Reading mutations at an antibody interface with holo-[acyl-carrier-protein] synthase

An arginine on a helix of the target, bacterial holo-[acyl-carrier-protein] synthase, was held by both chains of the starting antibody Fv at once. Around it lay more arginines, several phenylalanines and a loop with exposed backbone.

Target sequence: MIFGIGTDIVRVGRMQEDLDRFGDRFSERILTSGELLDFRKNANKANFLARRFAAKEATVKAMGTGFRDGIQLHDIEVTHDAQGKPILAFHGRAQEFLQAKNIAVAHISLADEKDHAVAFVTLETN

Starting Fv: VH: QVQLVQSGAEVKKPGASVKVSCKAFGYTFTSYDIHWVRQAPGQGLEWVGWIDPKDGDTNYAQKFQGRVTMTRDTSISTAYMELSRLRSDDTAVYYCARSTRKYYEFNIWGQGTMVTVSS VL: DIQMTQSPSSVSASVGDRVTIACRASESVLSFLNWYQQRPGKAPQLLIYAASYLQSGVPSRFSGSGSGTDFTLTINSLQPEDFATYYCQQSVFLTVTFGGGTKLEIK

All structures and binding outcomes here were computed, not measured. Numbering is sequential along each chain. Binder residues are marked heavy or light, and unmarked residues belong to the target. Each mutant was built on the best design so far, called the baseline, and compared with it.

The first mutant was heavy Y103S/light V92W. Heavy Y103 in CDR-H3 had only grazed R29 and Q72, while light V92 in CDR-L3 lay against F53 and hydrogen-bonded to R29 through its backbone. Predicted binding was essentially unaffected, and the baseline stayed. The tryptophan kept those contacts and spread over R29, I30 and L73, but the serine made no lasting contact and light S28 lost its hydrogen bond to E57. Gains and losses may have cancelled.

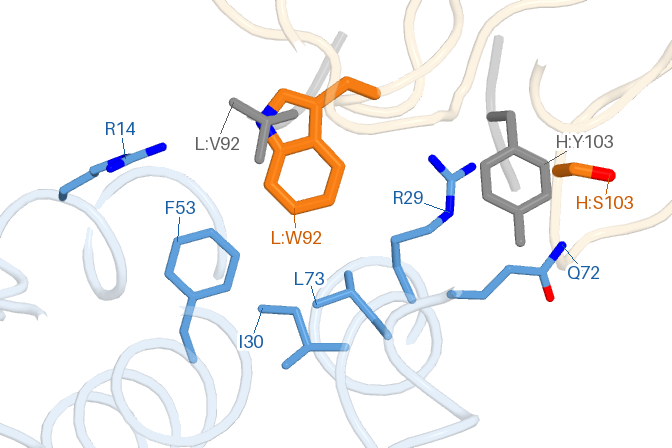
Light V92W and heavy Y103S near target R29, I30, F53, Q72 and L73, with old side chains gray, new ones orange and target residues blue. Dashes in these pictures mark polar contacts in a single prediction; the text follows the consensus of the predictions, so the two can differ.

Light S28D/L30P altered CDR-L1, where the serine had touched F53 and hydrogen-bonded to E57, and the leucine had rested on F53, E57 and L73. Carrying both mutations, the binder was expected to attach less firmly, so neither was kept. The aspartate sat close to the acidic D8 and E57, and the proline reached only F53. Charge repulsion and lost packing were both plausible causes.

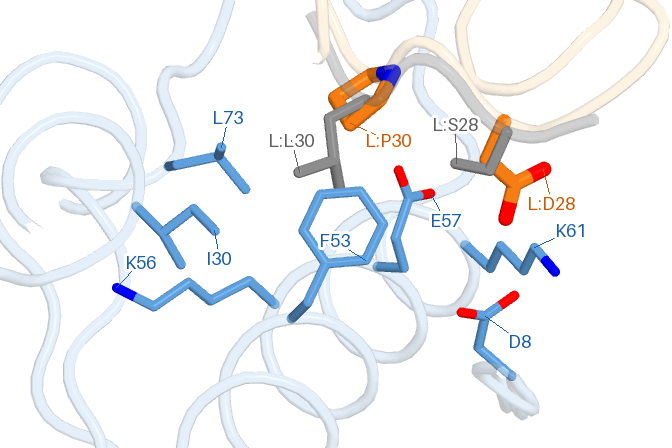
Light S28D and light L30P beside target D8, F53, E57 and L73.

Light L94M changed a CDR-L3 leucine lodged among F22, R25, F26 and R29. This mutant was predicted to bind more strongly than the baseline and replaced it. Methionine kept those neighbours and also reached D18, which light F93 no longer touched. Its longer, unbranched side chain probably followed the helical surface more easily while remaining hydrophobic.

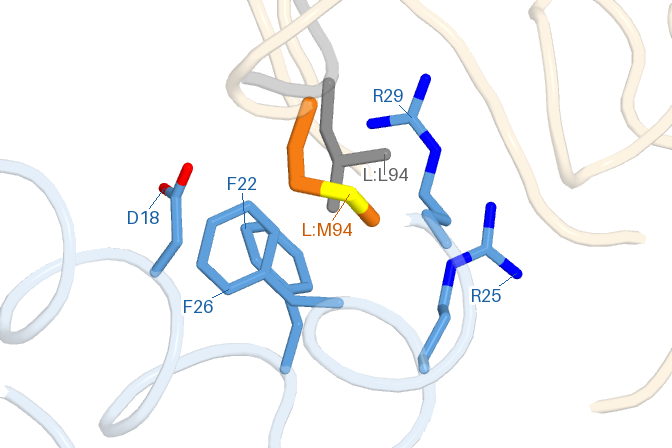
Light L94M among target D18, F22, R25, F26 and R29.

Next came heavy R101K/light Y53T. The CDR-H3 arginine had pressed against the like-charged R25 and made a backbone hydrogen bond to R29, while the CDR-L2 tyrosine had touched and hydrogen-bonded to G70 and Q72. Relative to the baseline, the pair made the modelled interaction stronger, and both were carried forward. The lysine kept the R29 bond and stayed near R25 without pressing on it. The threonine kept a bond to Q72, and light S52 now bonded to the G70 backbone. Less crowding of positive charges or a closer fit to the loop could have helped, but neither mutation was tested alone.

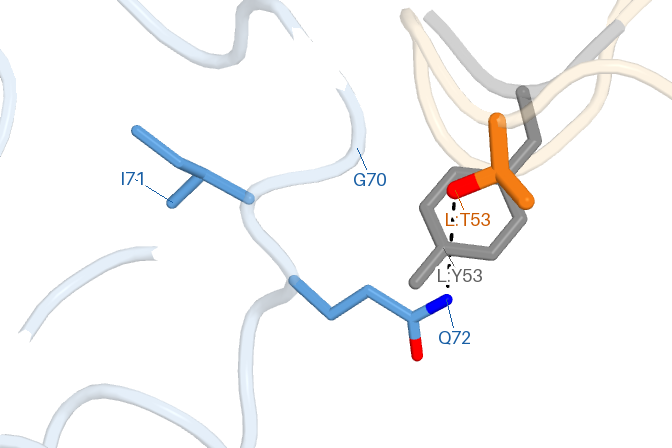
Light Y53T next to target G70, I71 and Q72.

Light S31D replaced a CDR-L1 serine that had touched only F67. Computed binding after this mutation was stronger, and it joined the baseline. The aspartate still met F67, but also lay against L73 and hydrogen-bonded to its backbone. A short carboxylate is a good acceptor for a backbone amide, which probably suited this spot where the target's loop entered a helix.

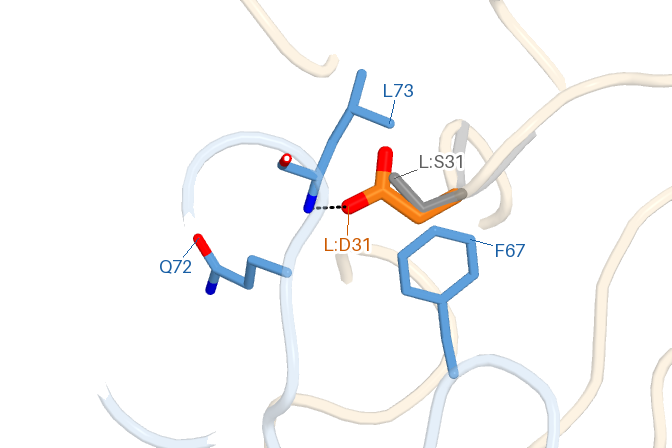
Light S31D with target F67, Q72 and L73.

Light V92Y returned to the valine that touched F53 and bonded to R29. The prediction flagged it as probably looser than the baseline, and the valine stayed. Tyrosine added contacts with F26 and I30, but neighbouring light F93 came away from F53. As with the earlier tryptophan, a large ring here seemed to gain contacts at the expense of existing ones.

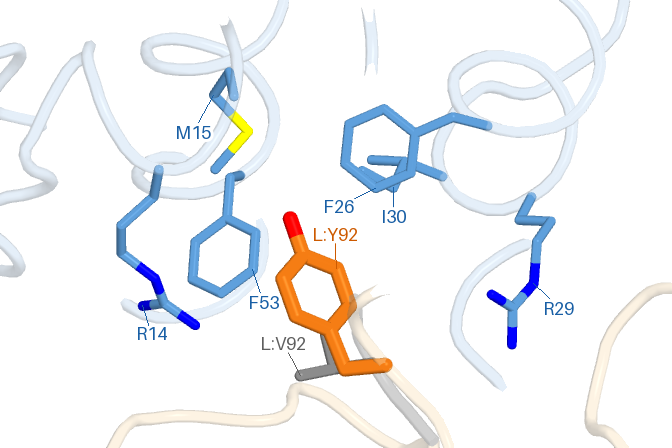
Light V92Y among target F26, R29, I30 and F53.

Light D31Y was examined next, exchanging the aspartate that touched F67 and L73 and bonded to the L73 backbone. Predicted binding was diminished, so the aspartate remained. Tyrosine preserved these contacts and added Q72, while heavy K102 and heavy Y104 lost their packing against R29. The hydrogen bond alone was apparently not enough, and the compact size or charge of aspartate may also have mattered.

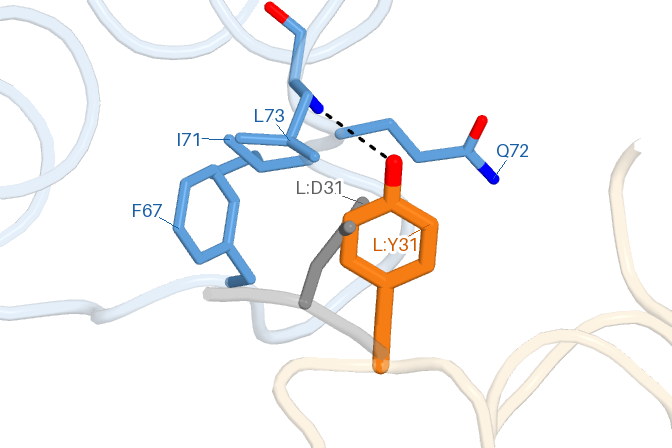
Light D31Y beside target F67, I71, Q72 and L73.

Light L30D put an acid in place of the leucine that now lay against F53, K56, E57 and L73 and made a backbone hydrogen bond to E57. Carrying it, the binder was expected to attach far less firmly, and it was dropped. The complex could not be modelled with confidence, so no new contacts could be read. Burying a negative charge between hydrophobic residues and E57 was the likely problem.

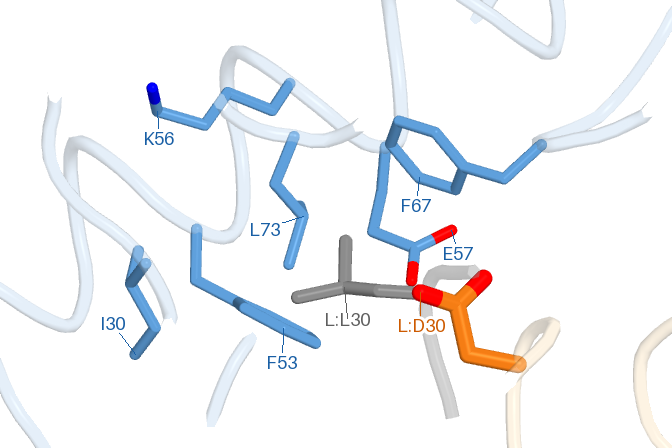
Light L30D with target F53, K56, E57 and L73.

Light S28W enlarged the serine that touched F53 and hydrogen-bonded to E57. When assessed, the mutant was predicted to bind less strongly than the baseline and was set aside. Tryptophan leaned on E57 without the hydrogen bond and no longer met F53. Together with the earlier aspartate, this suggested that a small, neutral hydrogen-bond donor fitted here.

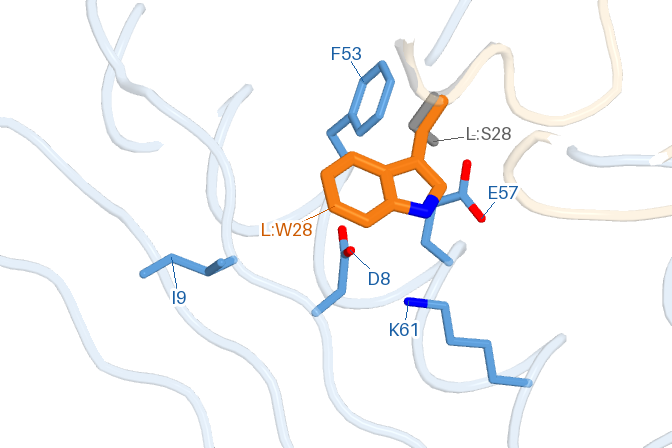
Light S28W near target D8, F53, E57 and K61.

Heavy N59D/light S91K changed a CDR-H2 asparagine resting on F22 and a CDR-L3 serine that hydrogen-bonded to R29 through both backbone and side chain. Relative to the baseline, the pair made the modelled interaction far weaker and was not kept. The aspartate formed a salt bridge with R21, but heavy D57 lost its own bridge to that arginine. The lysine kept only the backbone bond and brought a positive charge close to R29. That repulsion probably hurt, though the two mutations could not be separated.

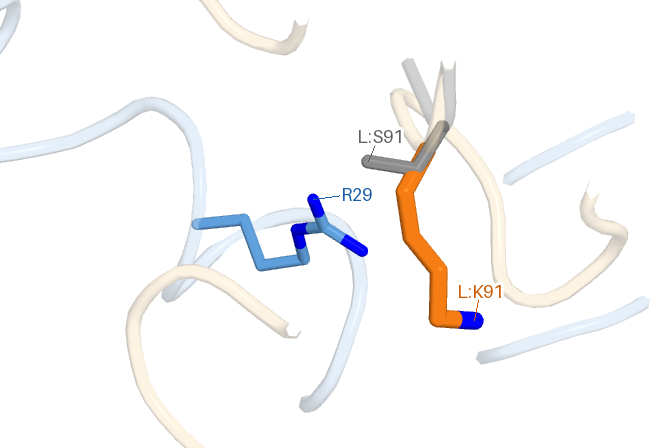
Light S91K beside target R29.

In heavy D57A/light L30Y, the mutations replaced the CDR-H2 aspartate paired with R21 and the leucine set against F53, K56, E57 and L73. Computed binding afterwards was weaker, and the baseline held. Alanine gave up the salt bridge and merely brushed R25. Tyrosine kept F53, E57 and L73 but lost K56 and the backbone bond to E57. Either change could have accounted for the result.

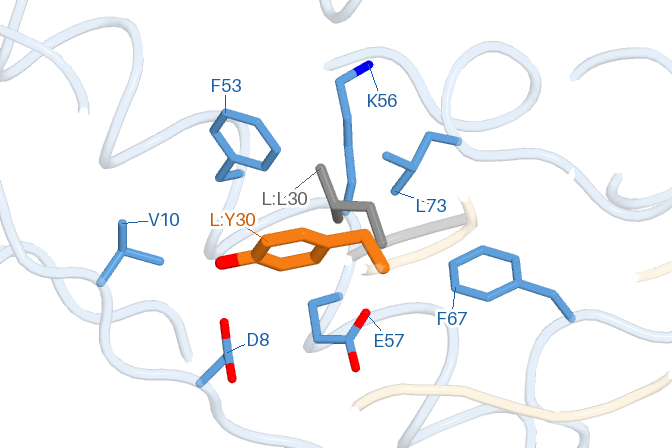
Light L30Y among target F53, K56, E57 and L73.

Heavy N59I/K102F involved the asparagine on F22 and a CDR-H3 lysine that lay along R29 and made a backbone hydrogen bond to it. The prediction flagged the pair as probably much looser than the baseline, and it was discarded. Both new residues kept the old contacts, and phenylalanine added H74, so the local contacts did not explain the drop. Elsewhere, heavy W50 left F22 and heavy D57 lost its bridge to R21, hinting at a disturbed CDR-H2.

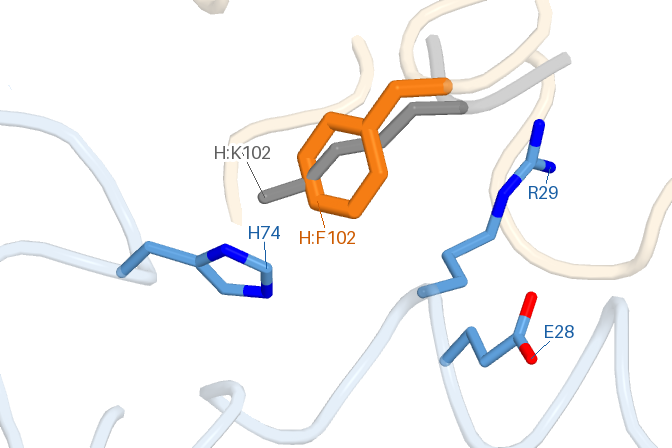
Heavy K102F near target E28, R29 and H74.

Heavy K101R/light L30Y was then examined. The lysine had sat near R25 with a backbone bond to R29, and the leucine had contacted F53, K56, E57 and L73. Predicted binding was greatly diminished, and neither mutation was retained. The restored arginine pressed on R25 again and lacked the R29 bond, while tyrosine reached only F53 and E57. Both mutants containing this tyrosine had fared poorly, which suggested an awkward fit, although each carried a second mutation.

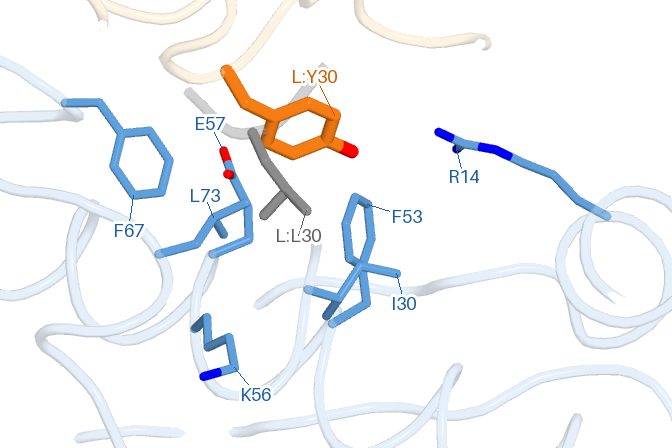
Light L30Y with target R14, F53, K56, E57 and L73.

Light S91Y changed only the serine whose backbone and hydroxyl both held R29. Carrying it, the binder was expected to attach less firmly, so the serine stayed. Tyrosine kept just the backbone bond, and light V92 lost its own bond to R29, although heavy Y104 gained one. Like lysine, tyrosine was probably too long to reproduce the serine's close hold on the arginine.

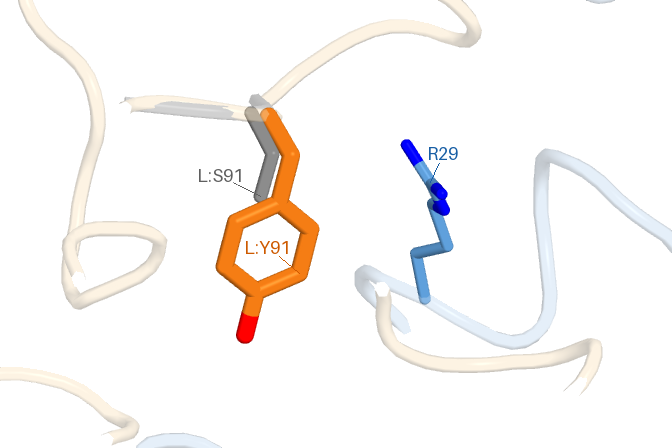
Light S91Y next to target R29.

Light E27D shortened a CDR-L1 glutamate that formed a salt bridge with R14. This mutant was predicted to bind about as strongly as the baseline, which was left unchanged. Aspartate kept the bridge and also rested against R14, suggesting that an acid of either length could serve.

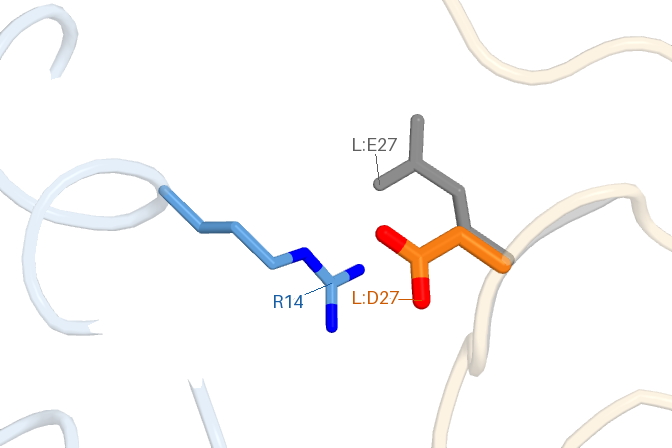
Light E27D beside target R14.

Heavy Y104F removed the hydroxyl from a CDR-H3 tyrosine that lay against R29. Relative to the baseline, it made the modelled interaction neither clearly stronger nor weaker, and it was not adopted. Phenylalanine only skimmed R25 and R29, while heavy K101 gained contact with R25. The hydroxyl seemed to contribute little, or nearby adjustments made up for it.

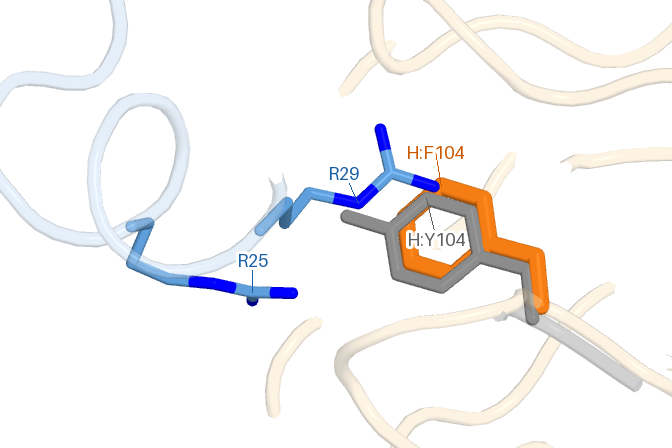
Heavy Y104F near target R25 and R29.

Light L30K introduced a positive charge at the leucine that met F53, K56, E57 and L73. Computed binding after this mutation was weaker, and the leucine stayed. Lysine formed a salt bridge with D8 and retained most of the packing, but lost K56 and the backbone bond to E57. Light S28 also came away from F53 and E57. The new ion pair apparently did not repay the disruption of CDR-L1.

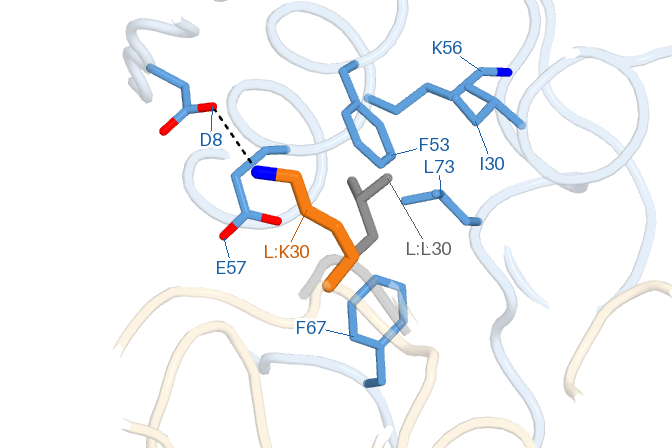
Light L30K among target D8, F53, K56, E57 and L73.

The best design overall carried heavy R101K and light S31D/Y53T/L94M. It was predicted to bind far better than the start, with a confidently modelled interface.

Final Fv: VH: QVQLVQSGAEVKKPGASVKVSCKAFGYTFTSYDIHWVRQAPGQGLEWVGWIDPKDGDTNYAQKFQGRVTMTRDTSISTAYMELSRLRSDDTAVYYCARSTKKYYEFNIWGQGTMVTVSS VL: DIQMTQSPSSVSASVGDRVTIACRASESVLDFLNWYQQRPGKAPQLLIYAASTLQSGVPSRFSGSGSGTDFTLTINSLQPEDFATYYCQQSVFMTVTFGGGTKLEIK

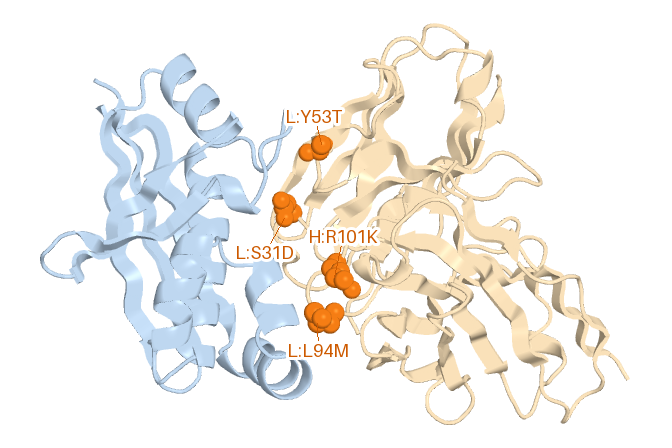
The whole final complex, with the target pale blue, the binder pale orange and the side chains that differ from the start shown as orange spheres.

Taken together, the predictions favored a binder that met the target's arginines with acids and hydrogen bonds. Heavy D33 and heavy D52 paired with R25, heavy D57 with R21, and either acid at light 27 with R14. R29 was held by a small serine at light 91 and by backbone bonds from both CDR3 loops. The target's phenylalanines called for hydrophobic partners of the right shape: heavy W50 and a flexible methionine at light 94 near F22, and light L30, light V92 and light F93 around F53.

Compact polar side chains were favored at light 28, where serine bonded to E57, and at light 31, where aspartate bonded to the L73 backbone. Light S52 and the framework backbone at light G66 held the adjoining target loop. Threonine at light 53 and lysine at heavy 101 were supported as a pair. The predictions argued against charge at light 30, against large rings at light 28, 31 and 91, and probably against placing like charges beside E57 or R29. Extra bulk at light 92 brought no predicted gain, so a new contact was best judged alongside the ones it displaced.